# Fitting a nanobody to a charged, helical surface

How can a protein grip a surface that water already serves well? This site on a DUF2300 domain-containing protein from Pseudomonas mixes aspartates, arginines and glutamines with a few aromatic and small side chains. A binder must pay for every polar group it pulls out of water by supplying hydrogen bonds, opposite charges or close packing.

Target sequence: MSRPLTWLVLCFLPLLATAEEAPLRLAWKTAGGYELVQLNTTQVLSREPLPADLQTPLGSLWKLFVYAWLVDTDQQEPAYDCHGQDHEEVYCCTPGGNIARDAALVRSCGLYFDPKRLSLDAGRWRDYWQARQAPAWLQSLDHLQPQTRVPVAQLLEALRTLPAQDAARR

Starting nanobody: DVQLVESGGGVVQPGGSLRLSCVASGYTSSLFIMGWYRQAPGKEREKVAHIYASGSTDYADSAKGRFTISRDESKNTVYLQMNSLRPEDTAAYYCRANSVRPFLRYWGQGTLVTVSS

Here is the predicted structure of the unmutated complex.
């Protein structure tokens, strides 16, 4: 005597890979100090004073600090010559060509601003940024790399003190 | 603010020497670089030499080996010793100071150097 009671409920729930919506985080200076705002596509999720310990990678901004040094101290560095030997030259120029300082900044040519190529003097670099009361990470050439994590508040303050007109020279 | 006054320019024969002086006054504690620039007629102004607050120096290629920048902190004075002068060194020479405030610069009025026989 067989009792086949097989309830096959086939619930094909689609496997929704719900990508977690990471909020966009923005920070800027206001009259009351630096603020951190979190938002998604439709609304502001939070607004708070910028935490002093919030960090970010320095990224491409390291080149801007080298550029400011070169302009403000009137360095006479050579142009970068492209030889076709480095994959990063795609940001600079074609083999046989060269690139000068201003174009190198605009194109984000990191090879141009390499402290080793420029023979940057660590003592003069430190003295320059220390006189500006810059954070310790900016006073050291060793920390001048894309992966260096820095406090967002210190980064924003360092950027705010760079005069845009003078830094551009153009 | 900061004021820079140059002196020591003049007429000299090729191979001769001159010493330029730049006296700084005012809020000089804000300065971290002092230096000399020159401008020949019809040419762009060019860097000649810098001296940093630390005492380190740098020079344009045209000045290396012939010119020496130095500082007397007790007198707030920067000097440019120019030796083995050539006709192409003929220019107006300007003292410049860089403030610790980014890209803020002060200029002197200039002093004329003429190298001719």
């Amino acid at each position: 005597m067989s009792r086949p009671l097989t309830w096959l409920v086939l619930c094909f729930l689609p496997l929704l890979a719900t990508a977690e919506e990471a909020p966009l985080r923005l920070a800027w200076k206001t009259a009351g100090g630096y603020e951190l705002v979190q938002l998604n596509t439709t609304q502001v999720l939070s607004r708070e004073p910028l935490p002093a310990d919030l960090q970010t990678p320095l990224g491409s901004l390291w080149k801007l600090f080298v550029y400011a040094w070169l302009v403000d101290t009137d360095q006479q560095e050579p142009a970068y010559d492209c030889h076709g030997q480095d994959h990063e030259e795609v940001y600079c120029c074609t083999p046989g060509g060269n690139i000068a300082r201003d174009a190198a900044l605009v194109r984000s040519c990191g090879l141009y601003f390499d402290p080793k190529r420029l023979s940057l003097d660590a003592g003069r670099w430190r003295d320059y940024w220390q006189a500006r009361q810059a954070p310790a990470w900016l006073q050291s050439l060793d920390h001048l790399q894309p992966q260096t994590r820095v406090p967002v508040a210190q980064l924003l303050e360092a950027l705010r003190t760079l005069p845009a007109q003078d830094a551009a020279r153009r | 603010d900061v004021q820079l006054v140059e002196s020591g320019g003049g007429v000299v024969q090729p191979g001769g020497s001159l010493r330029l002086s730049c006296v700084a006054s005012g809020y000089t504690s804000s300065l971290f670089i002092m230096g000399w620039y020159r401008q020949a007629p019809g040419k762009e102004r060019e860097k000649v030499a810098h001296i940093y607050a630390s005492g380190s120096t740098d020079y344009a290629d045209s000045a290396k080996g012939r010119f020496t920048i130095s500082r007397d902190e007790s007198k707030n004075t920067v000097y440019l010793q120019m030796n083995s002068l050539r006709p192409e060194d003929t220019a107006a020479y300007y003292c410049r100071a860089n403030s610790v405030r980014p890209f803020l610069r002060y200029w002197g009025q200039g002093t004329l150097v003429t190298v001719s026989s």

Residues are numbered sequentially along each chain, not by an antibody scheme. All structures and binding outcomes here come from computation, not experiment. Each trial makes one or more replacements in the working design, the best nanobody so far.

## H50N

Q: What happens when the histidine at binder position 50, in CDR2, becomes asparagine?

A: H50N is predicted to diminish binding. H50 hydrogen-bonds to the backbone of target T73, whereas the variant cannot be placed reliably. Asparagine may be too short to reach.

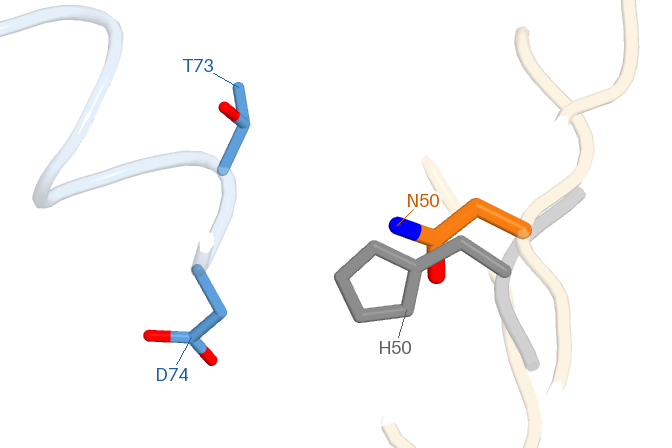
H50N beside target T73 and D74, with the old side chain gray, the new one orange and target residues blue. Here and below, any dashes link polar atoms that lie close in one sampled model; the text follows the consensus of the predictions, so the two can differ.

## N98Y

Q: How does tyrosine fare at position 98 in CDR3?

A: N98Y is predicted to boost binding greatly and joins the working design. Both residues hydrogen-bond to the backbone of target D72, but the pose shifts. Binder K47 gains a hydrogen bond to the target's T73 backbone, binder S54 gains one to target D127, and binder S56 settles against target R124. Binder H50 and Y52 lose hydrogen bonds, and I33 loses its packing. The benefit may come from this reseating.

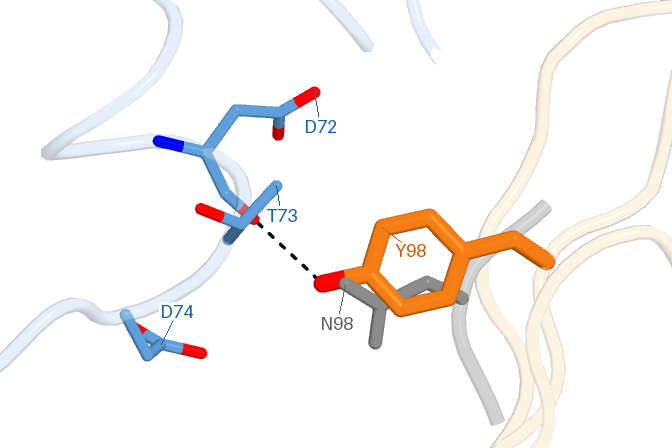
N98Y with target D72, T73 and D74.

## R105K

Q: What does exchanging one positive side chain for another do in CDR3?

A: Predicted binding diminishes with R105K. Arginine forms salt bridges with target D72 and D166, while lysine pairs only with D72. Arginine's broader charged group probably spans the two acids more easily.

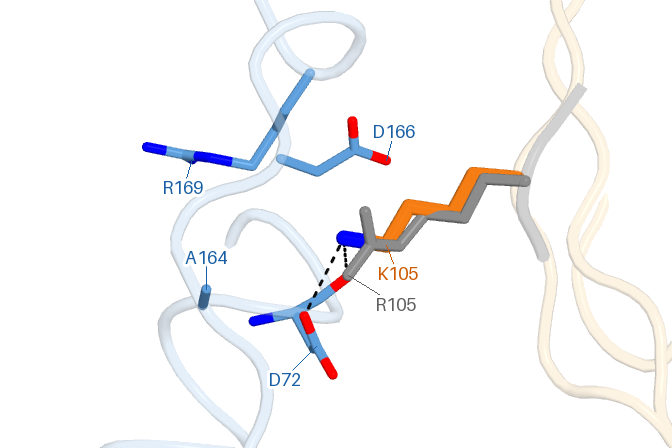
R105K with target D72, A164, D166 and R169.

## F32W+S54V+Y98I

Q: What comes of a replacement in each CDR?

A: F32W+S54V+Y98I is predicted to diminish binding sharply, leaving no dependable pose. Beforehand, F32 rests on target Y128 and A131, while S54 and Y98 hydrogen-bond to target D127 and the D72 backbone, respectively. Valine and isoleucine side chains cannot make such bonds, but no single replacement can be blamed.

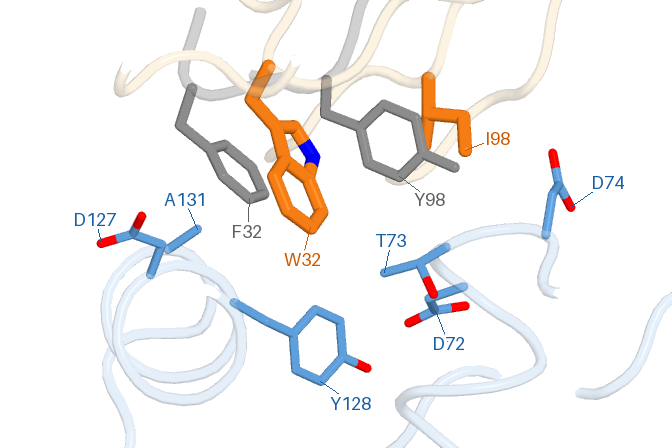
F32W and Y98I near target D72, D127, Y128 and A131.

## D58Y

Q: What if an acid in CDR2 becomes aromatic?

A: D58Y greatly diminishes predicted binding. D58 hydrogen-bonds to target Q75, and the variant's placement is uncertain. A small negative side chain may suit this spot, which lies near target R124.

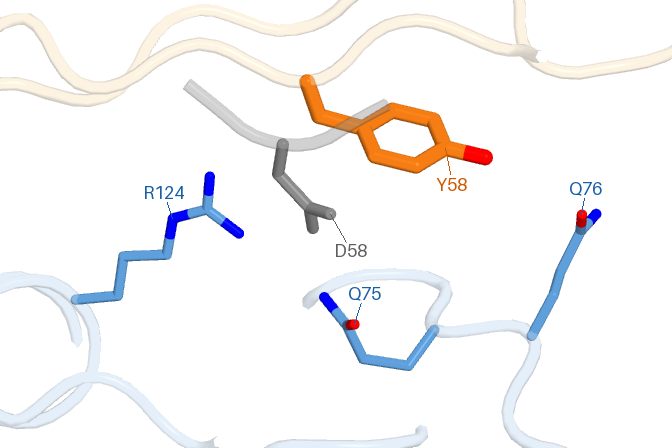
D58Y with target Q75, Q76 and R124.

## S54V+F103Q+R105M

Q: How does valine at 54 combine with two CDR3 replacements?

A: S54V+F103Q+R105M is expected to diminish binding severely. In the working design, S54 bonds to target D127, F103 lies against target D72, Y128, R132 and A164, and R105 pairs with target D72 and D166. The variant has no trustworthy pose, and losing the hydroxyl, the ring or the charge could each contribute.

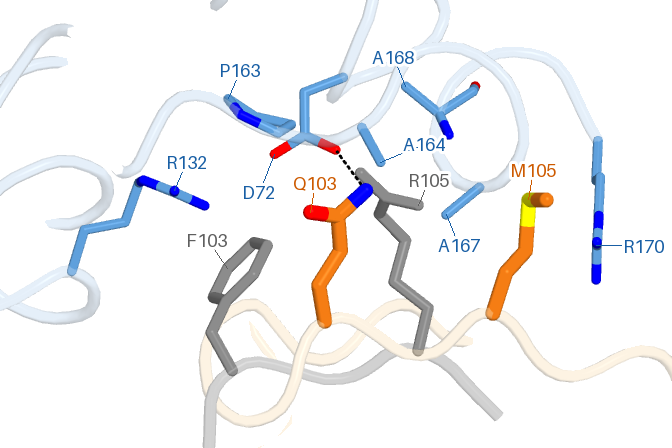
F103Q and R105M near target D72, R132, A164 and A167.

## F103P

Q: What does proline do at binder position 103?

A: F103P is predicted to diminish binding. The ring's broad contact shrinks to a graze of target P163. Binder V100 picks up target R132, but binder R105 loses its salt bridge to target D166, so the cost may extend along the loop.

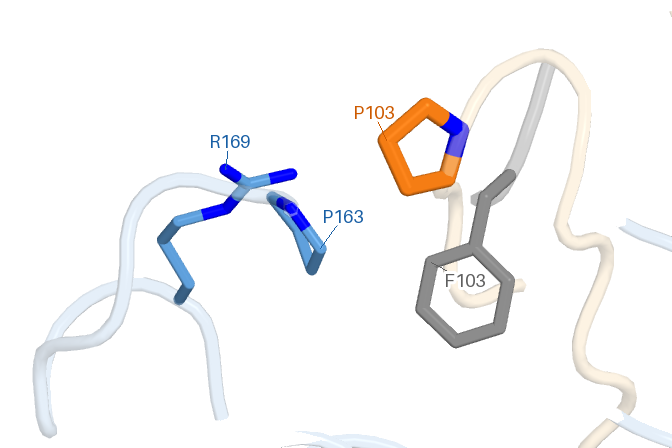
F103P near target P163 and R169, with the old binder laid onto the new pose.

## F103M

Q: And methionine at the same position?

A: Modelled binding diminishes with F103M too. Methionine still touches target D72 and Y128 but gives up R132 and A164. In this working design, a flexible chain seems to fill the space less well than the ring.

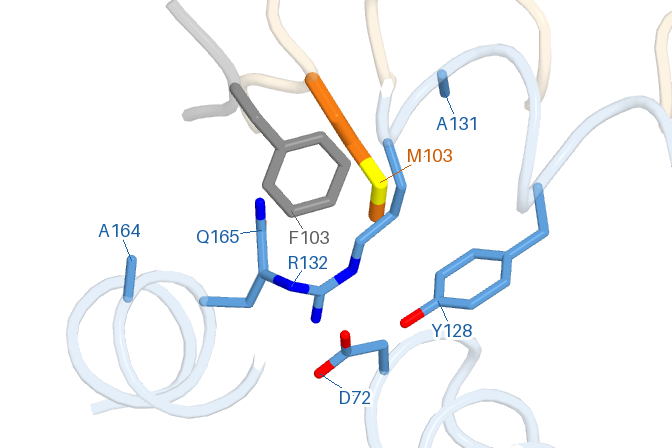
F103M with target D72, Y128, R132 and A164.

## Y52Q

Q: How does an amide compare with a ring at position 52 in CDR2?

A: Y52Q is predicted to diminish binding. Tyrosine leans on target R124, while glutamine hydrogen-bonds to the target backbone at R124 and Y128 and touches D127. Binder S56, V100 and F103 each lose a packing contact, although others appear. The new bonds may not repay the cost of taking an amide out of water.

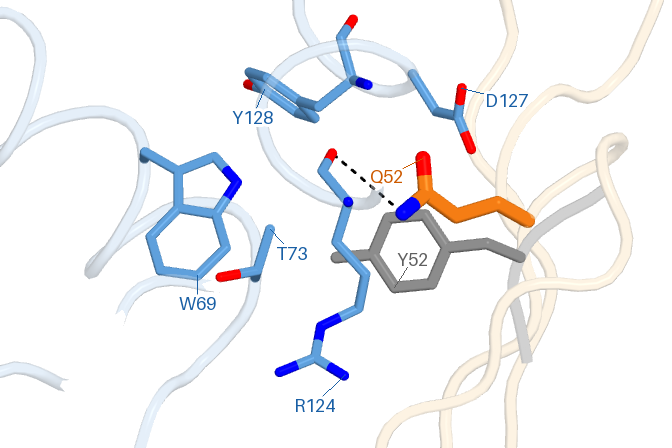
Y52Q with target R124, D127 and Y128.

## F32Y

Q: What does adding a hydroxyl to this CDR1 ring change?

A: F32Y boosts predicted binding and is carried forward alongside N98Y. The ring stays against target Y128 and A131 and adds a hydrogen bond to target R132. Binder R101 also gains a bond to target Q133, while binder F103 leaves target D72 and Y128. Adding a polar contact while keeping the ring's packing plausibly explains the gain.

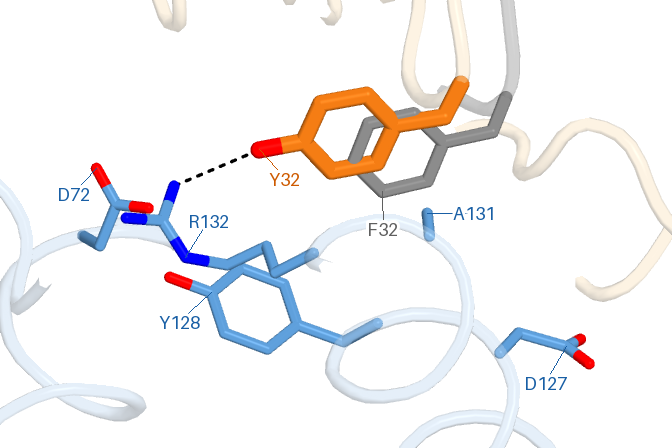
F32Y with target D72, Y128, A131 and R132.

## Y52F+S54Y+F103P

Q: What happens when two CDR2 replacements accompany proline at 103?

A: Y52F+S54Y+F103P is predicted to boost binding, and all three enter the working design. Position 52 moves from target R124 and Y128 to T73, D127 and Y128. Where S54 offered a hydrogen bond to target D127, Y54 makes one through its backbone and lays its ring across target D127, Q130 and A131. The backbone of binder A53 also bonds to that aspartate.

Binder P103 makes no lasting contact. F103 touched only target R132 going into this trial, so its ring may have become cheaper to lose. The new CDR2 packing is a plausible source of the gain, but the trial isolates no single replacement.

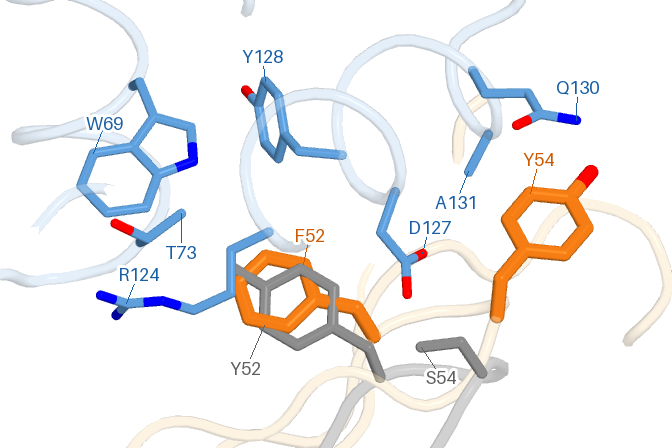
Y52F and S54Y with target T73, D127, Y128, Q130 and A131.

## Y54E

Q: How does glutamate fare at binder position 54?

A: Y54E is predicted to diminish binding steeply. Tyrosine covers target D127, Q130 and A131, and the variant finds no convincing pose. Glutamate probably sacrifices that packing while bringing negative charge near the target's aspartate.

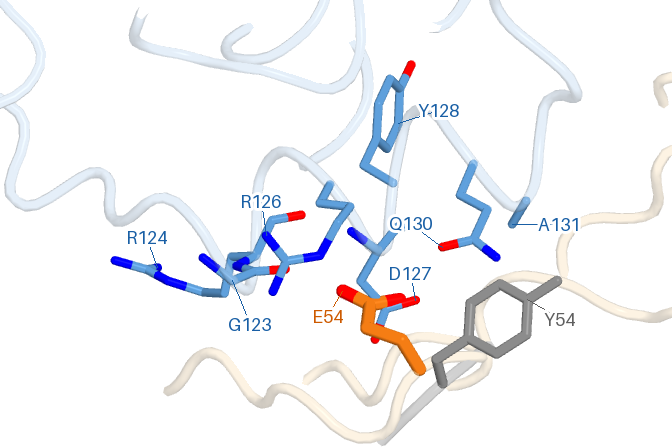
Y54E laid onto the earlier design's pose, near target D127, Q130 and A131.

## F52D

Q: What about aspartate at binder position 52?

A: With F52D, computed binding diminishes greatly. Phenylalanine nestles among target T73, D127 and Y128, whereas the variant's position is unresolved. Burying a short acid beside another acid is likely to be costly.

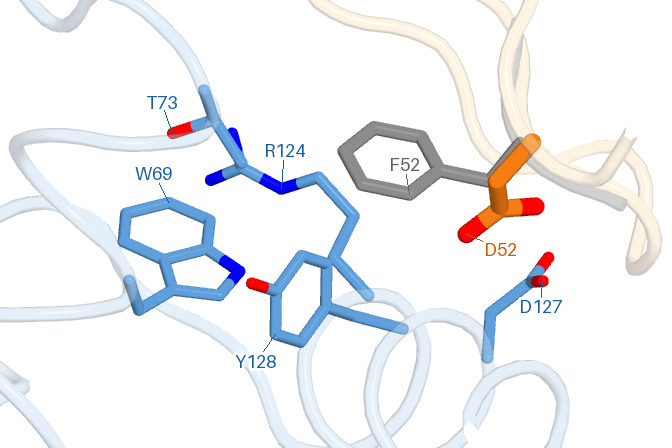
F52D laid onto the earlier design's pose, near target T73, D127 and Y128.

## F52A+Y54Q+R96Y

Q: What results from removing two CDR2 rings and adding one in CDR3?

A: F52A+Y54Q+R96Y is predicted to diminish binding heavily, and no reliable complex emerges. Binder R96 only brushes target R170, while both rings press on the target helix around D127. Their loss is the likelier cause, though R96Y may contribute.

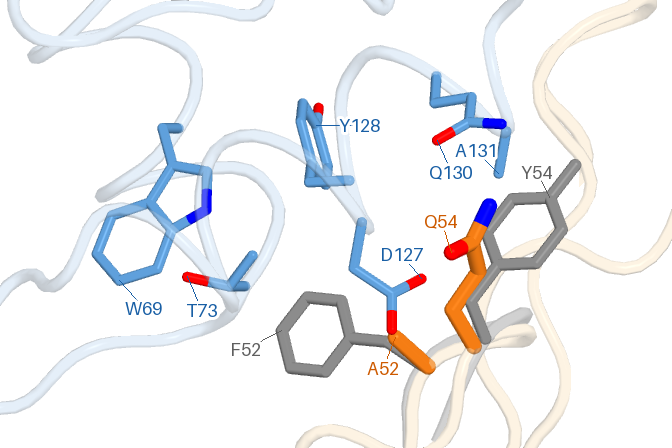
F52A and Y54Q laid onto the earlier design's pose, near target T73, D127, Y128 and A131.

## A53H+Y54H+D58L

Q: How do two histidines and a leucine affect CDR2?

A: A53H+Y54H+D58L strongly diminishes predicted binding. Beforehand, the backbones of A53 and Y54 bond to target D127, and D58 has a hydrogen bond to target Q75 and a salt bridge with target R124. Leucine can make neither of the acid's interactions, and the histidines may disturb the loop. Without a credible pose, these remain guesses.

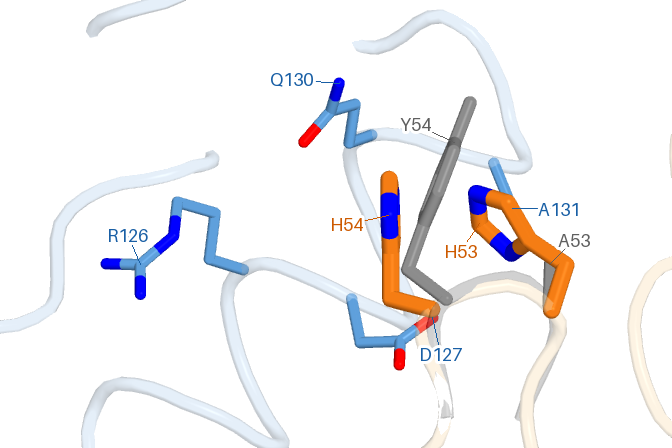
A53H and Y54H laid onto the earlier design's pose, near target R126, D127, Q130 and A131.

## F32Y+Y52F+S54Y+N98Y+F103P together

The best design overall carries these five replacements, which together are predicted to boost binding greatly over the start. Its interface is modelled with confidence.

Final sequence: DVQLVESGGGVVQPGGSLRLSCVASGYTSSLYIMGWYRQAPGKEREKVAHIFAYGSTDYADSAKGRFTISRDESKNTVYLQMNSLRPEDTAAYYCRAYSVRPPLRYWGQGTLVTVSS

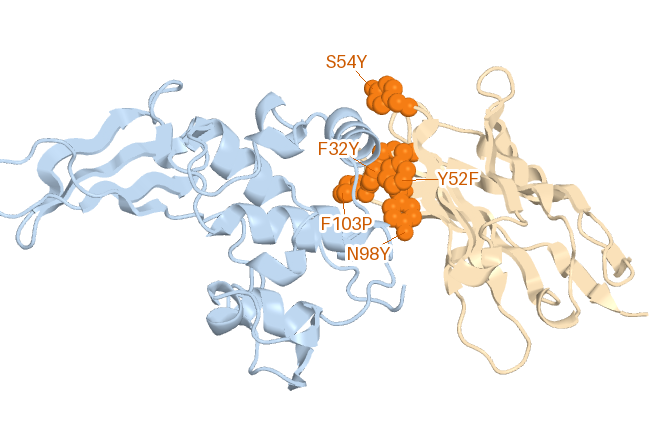
The whole final complex, with the target pale blue, the binder pale orange and side chains that differ from the start as orange spheres.

## What this target wants

The predictions favor aromatic rings against the target's helices, supported by hydrogen bonds. Binder Y32 covers target Y128 and A131 while bonding to D72 and R132, and binder Y98 holds the backbone of target D72. In CDR2, F52 and Y54 supply packing while the backbone of binder residues 53 to 56 bonds to target D127.

Around these rings, the models favor matched polar partners: histidine at 50 for the target's T73 backbone, aspartate at 58 for target Q75 and R124, and arginine at 105 for target D72. Framework Y37 and K47 engage target D74, though neither is varied here. Binder position 103 prefers phenylalanine while that ring is broadly packed, but accepts proline in the final combination.

The predictions argue against acids at binder positions 52 and 54, removing the rings there, shortening H50 or R105, and trading D58 for a bulky neutral side chain.